Side-chain recognition between a minibinder and a SnoaL-like protein

The target was a bacterial SnoaL-like domain-containing protein with this sequence: MSNNMQTVRESYEAFHRRDLPGVLAALAPDVRWTHPDGMSPYGLGGTKRGHDEVIAFIRHVPTHIAEMRLEPDEFIESGERIVVLGTRRVTAATGRSATLKFVHVWRFENGRAVTFEDHFDTAEMIKLFAA

Its site was a largely helical surface, met by the strands and loops of a 76-residue minibinder that began as: MKLEEILKKLEEVIGVKAEEWEWGKPGDHYRFKKGDKLVYFFLPPSKRSLFISTPNTNPKKFTDVDEMLEYVKKII

Structure prediction before any mutation:
Amino acid sequence: MSNNMQTVRESYEAFHRRDLPGVLAALAPDVRWTHPDGMSPYGLGGTKRGHDEVIAFIRHVPTHIAEMRLEPDEFIESGERIVVLGTRRVTAATGRSATLKFVHVWRFENGRAVTFEDHFDTAEMIKLFAA
Amino acid sequence: MKLEEILKKLEEVIGVKAEEWEWGKPGDHYRFKKGDKLVYFFLPPSKRSLFISTPNTNPKKFTDVDEMLEYVKKII
């Protein structure tokens, strides 16, 4: 297992423990951390730059998502990129729940992620938020 | 300026007490509820930035307390 792959796996373990410092440890100080623009109307889209903005995003998540459990399934390493395929169980603040697919794309430099991208079907996610 | 002083100024502008609203660490995270309006304040551990959000806005970053307070006045 490469050092970058170990870092990615440890980041998901930290997420499951709600260990935000552990999640941030994987990220470069100048990381670009991106979610689909389709989530922007909910304050959950666009690119966050650096740890402070990433923390602010993560603390905003509970406004719409009461609970999320990530289940990474497949980890694909190619050069400095690691692509993670999986599903997540999402329970929105409305009480609606679904299991949705995700793809995370990590890119590393000097042992830390300089970019992180979350790719998913925003239409299916947004259905959970509907009043 | 210290966290307590920032919170008191936010309470004066918004007109309600801050509620500690914490899901894990790090940093300081507070909620202000005025009727149906929700305003969130977050101070990261670095203390170099201040963040204000509402349920349907991306967190907005400030480096100046007075600029943050003027923004809060506009959205409440």
């Amino acid at each position: 297992m490469s050092n970058n792959m170990q870092t990615v796996r440890e980041s998901y373990e930290a997420f499951h423990r709600r260990d935000l410092p552990g999640v941030l440890a994987a990220l470069a100080p100048d990381v670009r951390w991106t979610h689909p623009d389709g989530m922007s109307p909910y304050g959950l889209g666009g690119t966050k730059r650096g740890h402070d903005e990433v923390i602010a995003f993560i603390r905003h998540v509970p406004t719409h998502i009461a609970e999320m459990r990530l289940e990474p399934d497949e980890f694909i390493e190619s050069g400095e990129r690691i692509v993670v395929l999986g599903t997540r169980r999402v329970t929105a603040a409305t009480g609606r729940s679904a299991t949705l697919k995700f793809v995370h794309v990590w890119r590393f430099e000097n042992g830390r992620a300089v970019t992180f991208e979350d790719h998913f079907d925003t239409a299916e996610m947004i259905k959970l938020f509907a009043a | 300026m210290k966290l307590e002083e920032i919170l008191k100024k936010l309470e004066e502008v918004i007109g309600v007490k801050a509620e500690e609203w914490e899901w894990g660490k790090p940093g300081d995270h507070y909620r202000f509820k005025k009727g149906d309006k929700l305003v969130y304040f977050f101070l990261p551990p670095s203390k170099r930035s201040l963040f204000i959000s509402t349920p349907n806005t991306n967190p907005k970053k400030f480096t100046d307390v007075d600029e943050m307070l003027e923004y809060v006045k506009k959205i409440i």

On the target, Leu20, Pro21, Leu24, Ile55 and Ala56 offered nonpolar surface, Asp52 and Glu53 negative charge, and Arg59 positive charge. His60, Thr63, His64 and a loop around Gly43 extended the site. All structures and outcomes were computed rather than measured, each effect coming from a comparison of predicted interfaces. Every trial started from the incumbent, the best design so far.

The predicted binding outcome for the first trial, E22W with N58Q, was a loss against the starting design. Binder Glu22 had only grazed target Arg59, while Asn58 had rested on target Gly43 and hydrogen-bonded to Lys48. The variant could not be placed reliably, leaving the cause unknown.

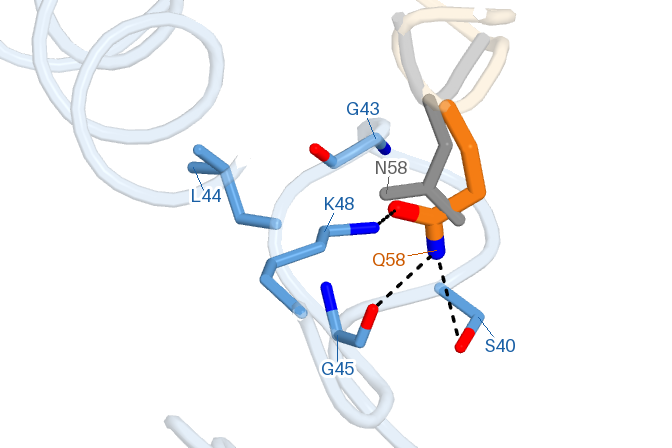
N58Q beside target Gly43 and Lys48, with the old side chain gray, the new one orange and target residues blue. These views use one predicted model apiece and draw its polar contacts as dashes; the description keeps to bonds found in a majority of the models.

Given G24D and N58G, the binder was expected to bind better, and both substitutions were kept. Asp24 retained a backbone hydrogen bond to target Arg59 and brought a complementary charge near it. Gly58 gave up the bond to target Lys48. Elsewhere, binder His29 gained a hydrogen bond to target Arg59, and binder Thr57 lost one to target His60. This trial alone could not apportion the credit.

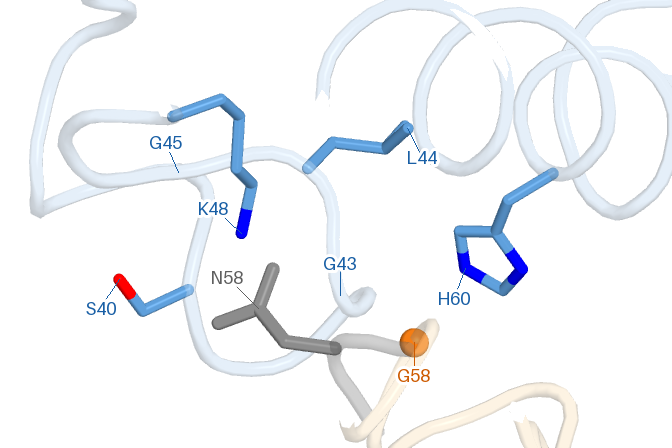
N58G near target Gly43, Lys48 and His60.

With P26Y and S49A, the binder appeared in the model to bind more tightly, and it became the incumbent. Pro26 had lain against target Leu20, whereas Tyr26 spread across Leu20, Pro21, Leu24 and Ile55. Ala49, like the serine, hardly met target Asp52, and binder His29 lost its new hydrogen bond. Covering the nonpolar patch was the likelier source of the gain, though neither substitution was tested alone.

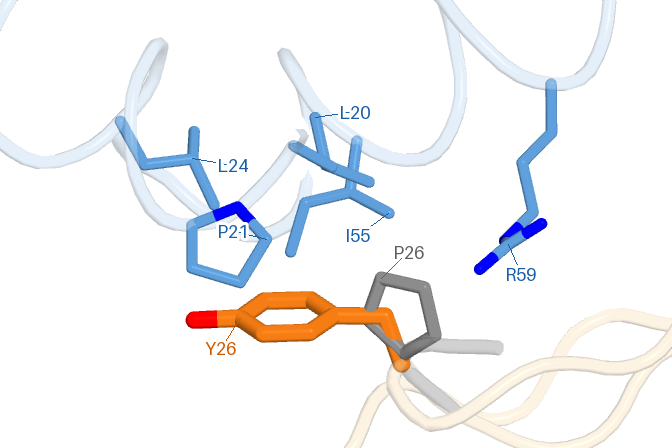
P26Y with target Leu20, Pro21, Leu24, Ile55 and Arg59.

Judged against the incumbent, the variant with D24L and G58W had a looser predicted hold. Leu24 reached target Arg18, Leu20 and Ile58, and Trp58 lay against target Gly43, Lys48, Glu53 and Phe57. However, the salt bridge that Asp24 by then formed with target Arg59 was gone. The added surface apparently could not repay the lost charge, the lost glycine, or both.

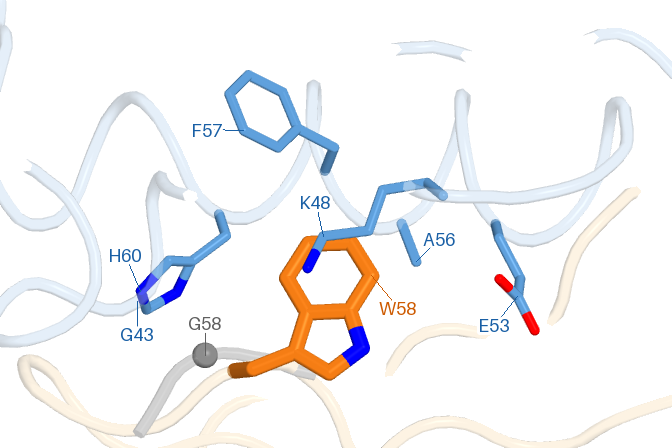
G58W among target Gly43, Lys48, Glu53 and Phe57.

The computed outcome for F42I with K61Y was a wash, and the incumbent stayed. Ile42 kept contact with target Ala56 and Arg59 but left Ile55, which binder Pro44 took up. Tyr61 forfeited the lysine's salt bridge to target Glu53. Binder Ala49 also settled against target Asp52, and binder Ser53 hydrogen-bonded to target His60, so gains and losses may have cancelled.

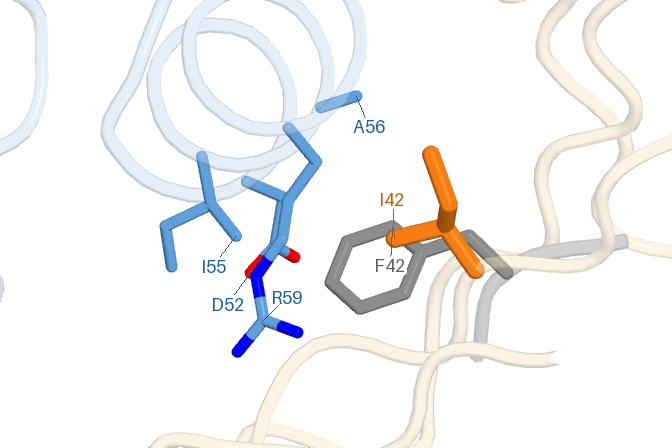
F42I beside target Ile55, Ala56 and Arg59.

Given T54H and P55N, the binder was predicted to bind far worse. Pro55 had sat against target Thr63 while its backbone hydrogen-bonded to His60 and His64. Asn55 merely brushed Thr63, and His54 found no lasting partner. Proline restricts backbone rotation, and may have held this binder loop in position for those bonds.

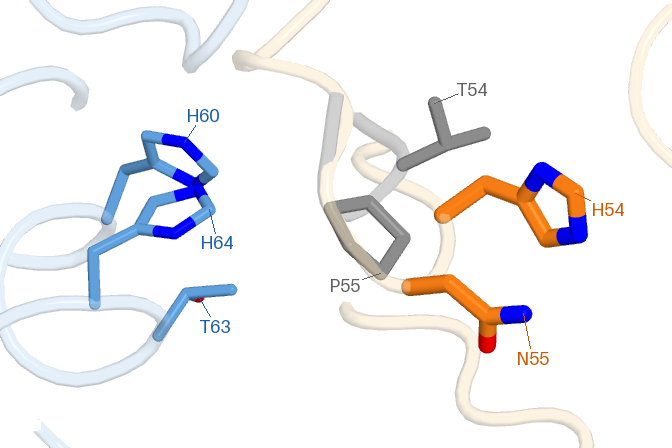
T54H and P55N with target His60, Thr63 and His64.

With P55A and K61E, the modelled binder appeared to bind far less tightly. No dependable pose emerged, but the pair removed the same proline and put a negative charge where Lys61 had paired with target Glu53. Either a slacker loop or charge repulsion could have contributed.

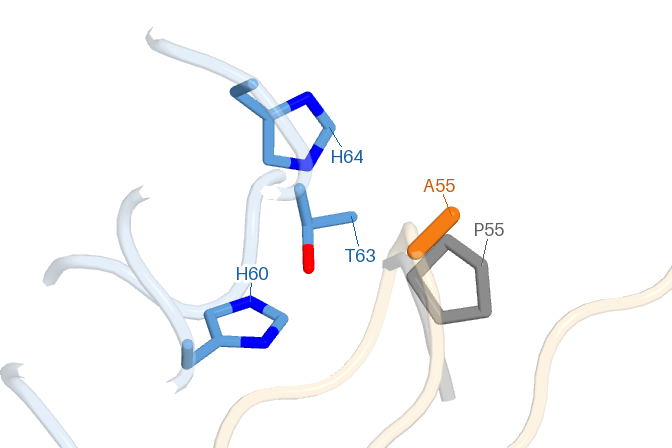
P55A near target His60, Thr63 and His64.

Against the incumbent, the D24G variant's predicted hold was looser. Glycine exchanged the salt bridge with target Arg59 for a glancing contact. This single reversion isolated the value of Asp24 and, in agreement with the leucine variant, pointed to its charge.

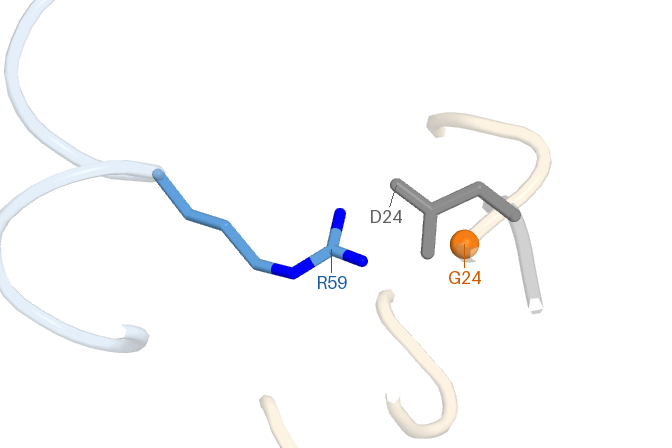
D24G beside target Arg59.

The predicted outcome for F51Y with N56G was a large loss. Tyr51 covered target Asp52, Glu53 and Ala56 as phenylalanine had. Gly56 lost the asparagine's main-chain hydrogen bond to target Gly43 and only skimmed that loop, while binder Lys61 ceased to pack against target Glu53. Added flexibility or a poorly accommodated hydroxyl might have been responsible.

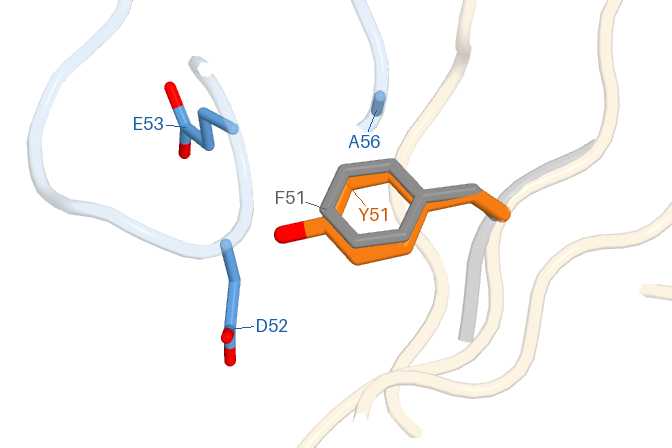
F51Y with target Asp52, Glu53 and Ala56.

Given F51I and N56M, the binder was expected to bind far worse. The pair removed the ring lying over target Asp52, Glu53 and Ala56 and replaced the residue bonded to target Gly43. The resulting pose was too uncertain to show which mattered.

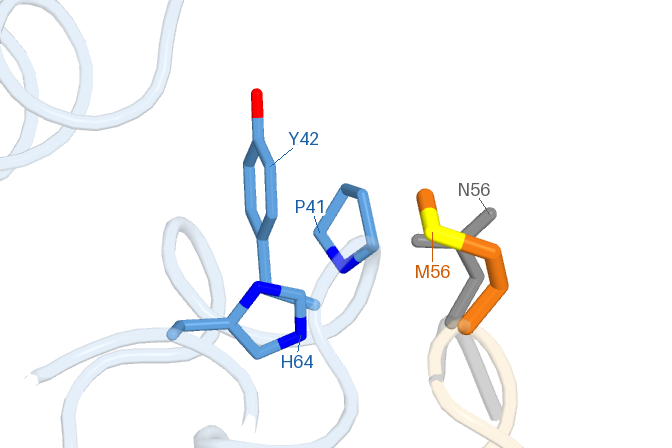
N56M near target Pro41, Tyr42 and His64.

With F42I alone, the binder appeared in the model to bind more tightly, and the substitution was carried forward. Ile42 again touched target Ala56 and Arg59 while binder Pro44 gained target Ile55, suggesting that a smaller side chain let the neighboring loop settle closer. By comparison, K61Y had evidently offset this benefit in the earlier pair.

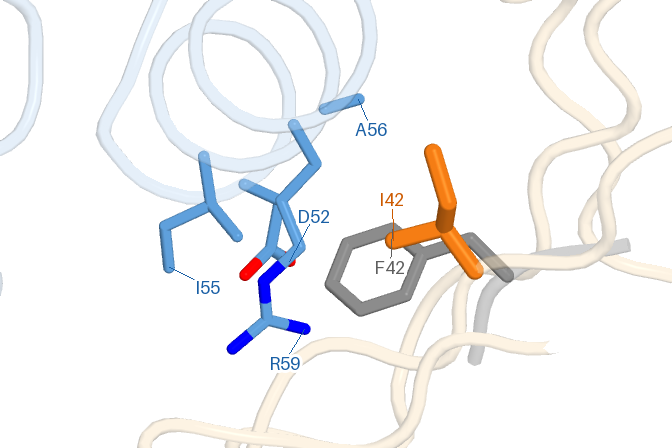
F42I with target Asp52, Ile55, Ala56 and Arg59.

Judged against this new incumbent, the variant with A49Q and P59Q had a looser computed hold. Gln49 hydrogen-bonded to target Asp52. Gln59 kept the proline's contacts with target Ala56 and His60, added Phe57, and bonded to Lys48 and the Gly43 backbone. These richer contacts did not explain the loss, although ordering flexible amides and stripping them of water can cost more than their bonds return.

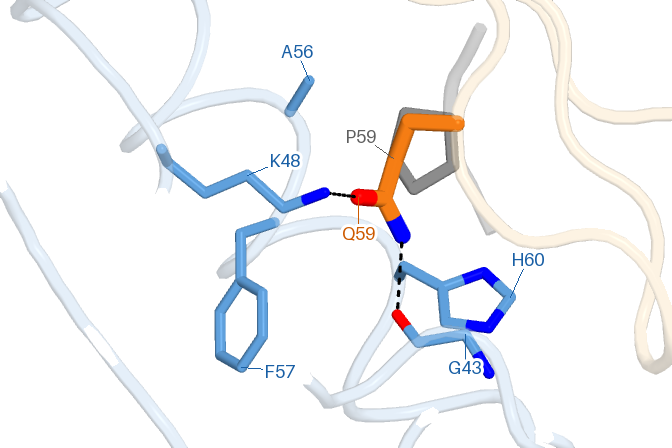
P59Q among target Gly43, Lys48, Ala56, Phe57 and His60.

The predicted outcome for I42Y was a large loss. The ring regained target Ile55, but binder Pro44 lost it, and binder Trp23 left target Ile58. Both aromatic residues had now fared worse than isoleucine, consistent with bulk at position 42 propping nearby loops away from the target.

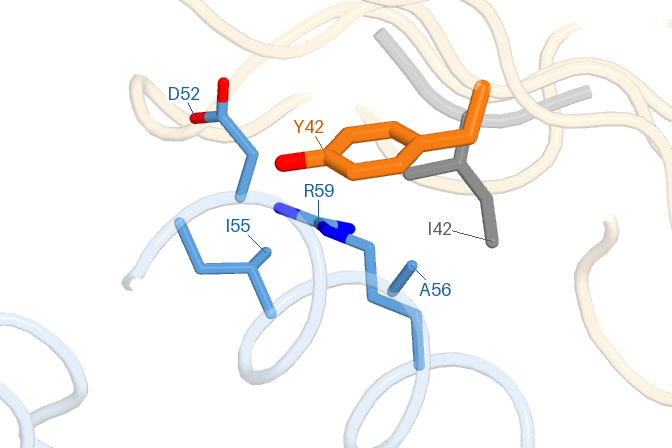
I42Y beside target Ile55, Ala56 and Arg59.

Given W23F and G27A, the binder was predicted to bind better, and both were retained. Phe23 made no stable contact, whereas tryptophan had touched target Arg18 and Ile58. The backbone hydrogen bond to target Arg59 passed from binder Tyr26 to Ala27, and binder Glu22 came to rest against that arginine. The loop may have fitted around it better, though neither substitution could be credited separately.

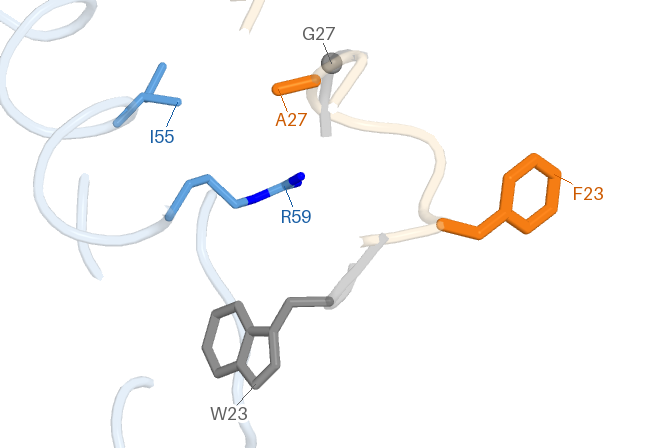
W23F and G27A near target Ile55 and Arg59, with the old binder laid onto the new pose.

With G58N, the modelled binder appeared to bind far less tightly. Asn58 recovered its contact with target Gly43 and its hydrogen bond to Lys48, so the contacts offered no explanation. Since glutamine and tryptophan here had also belonged to losing variants, the position plausibly needed glycine's small size or backbone freedom.

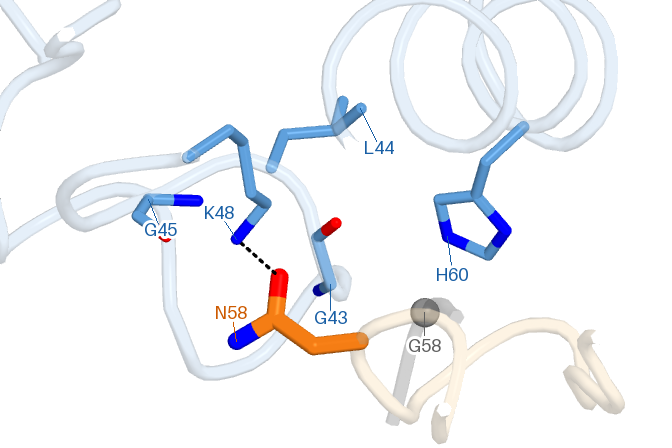
G58N with target Gly43, Lys48 and His60.

Against the incumbent, the variant with P44I and A49E had a far looser predicted hold. Pro44 had rested on target Asp52 and Ile55, and Ala49 had lain at the edge of that aspartate. Without a trustworthy pose, an altered loop and repulsion between carboxylates remained conjectures.

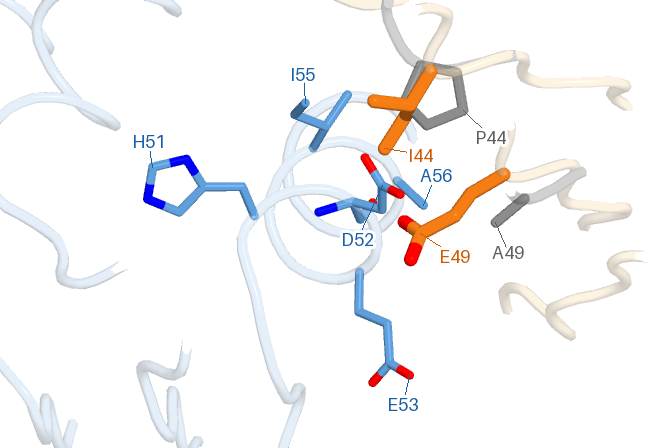
P44I and A49E near target Asp52, Glu53 and Ile55, with the variant laid onto the earlier design's pose.

The best design overall carried W23F, G24D, P26Y, G27A, F42I, S49A and N58G. Its interface was modelled with confidence, and it was predicted to bind far better than the start. Its sequence was: MKLEEILKKLEEVIGVKAEEWEFDKYADHYRFKKGDKLVYFILPPSKRALFISTPNTGPKKFTDVDEMLEYVKKII

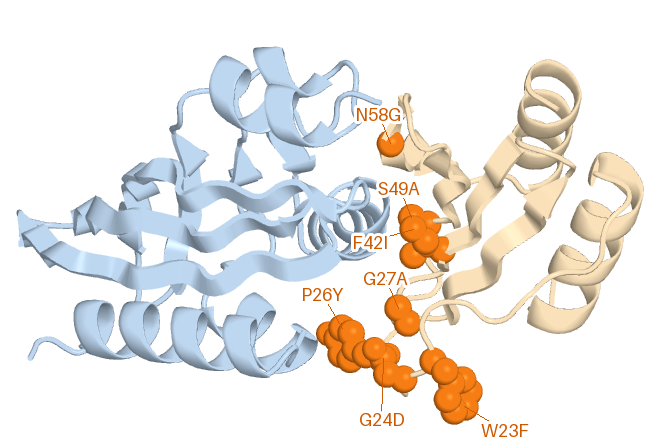
The whole final complex, with the target pale blue, the binder pale orange and side chains that differ from the start as orange spheres.

The predictions favored a binder that surrounded target Arg59 with a carboxylate at position 24, a backbone hydrogen bond from Ala27, and packing from Glu22, His29 and a compact aliphatic residue at 42. In the preferred design, binder Tyr26 covered the target's Leu20 patch, binder Phe51 lay across target Asp52, Glu53 and Ala56, and a lysine at 61 paired with that glutamate. Binder Ser46 and Ser53 hydrogen-bonded to target Asp52 and His60, respectively, and position 58 was best as glycine.

The predictions argued against an aromatic ring at binder position 42 and against removing either salt bridge. Variants replacing binder Phe51, Asn56 or the prolines at 44, 55 and 59 also lost, though always with a second substitution. Extra contacts were an unreliable guide, since several variants gained them and were still predicted to bind less well.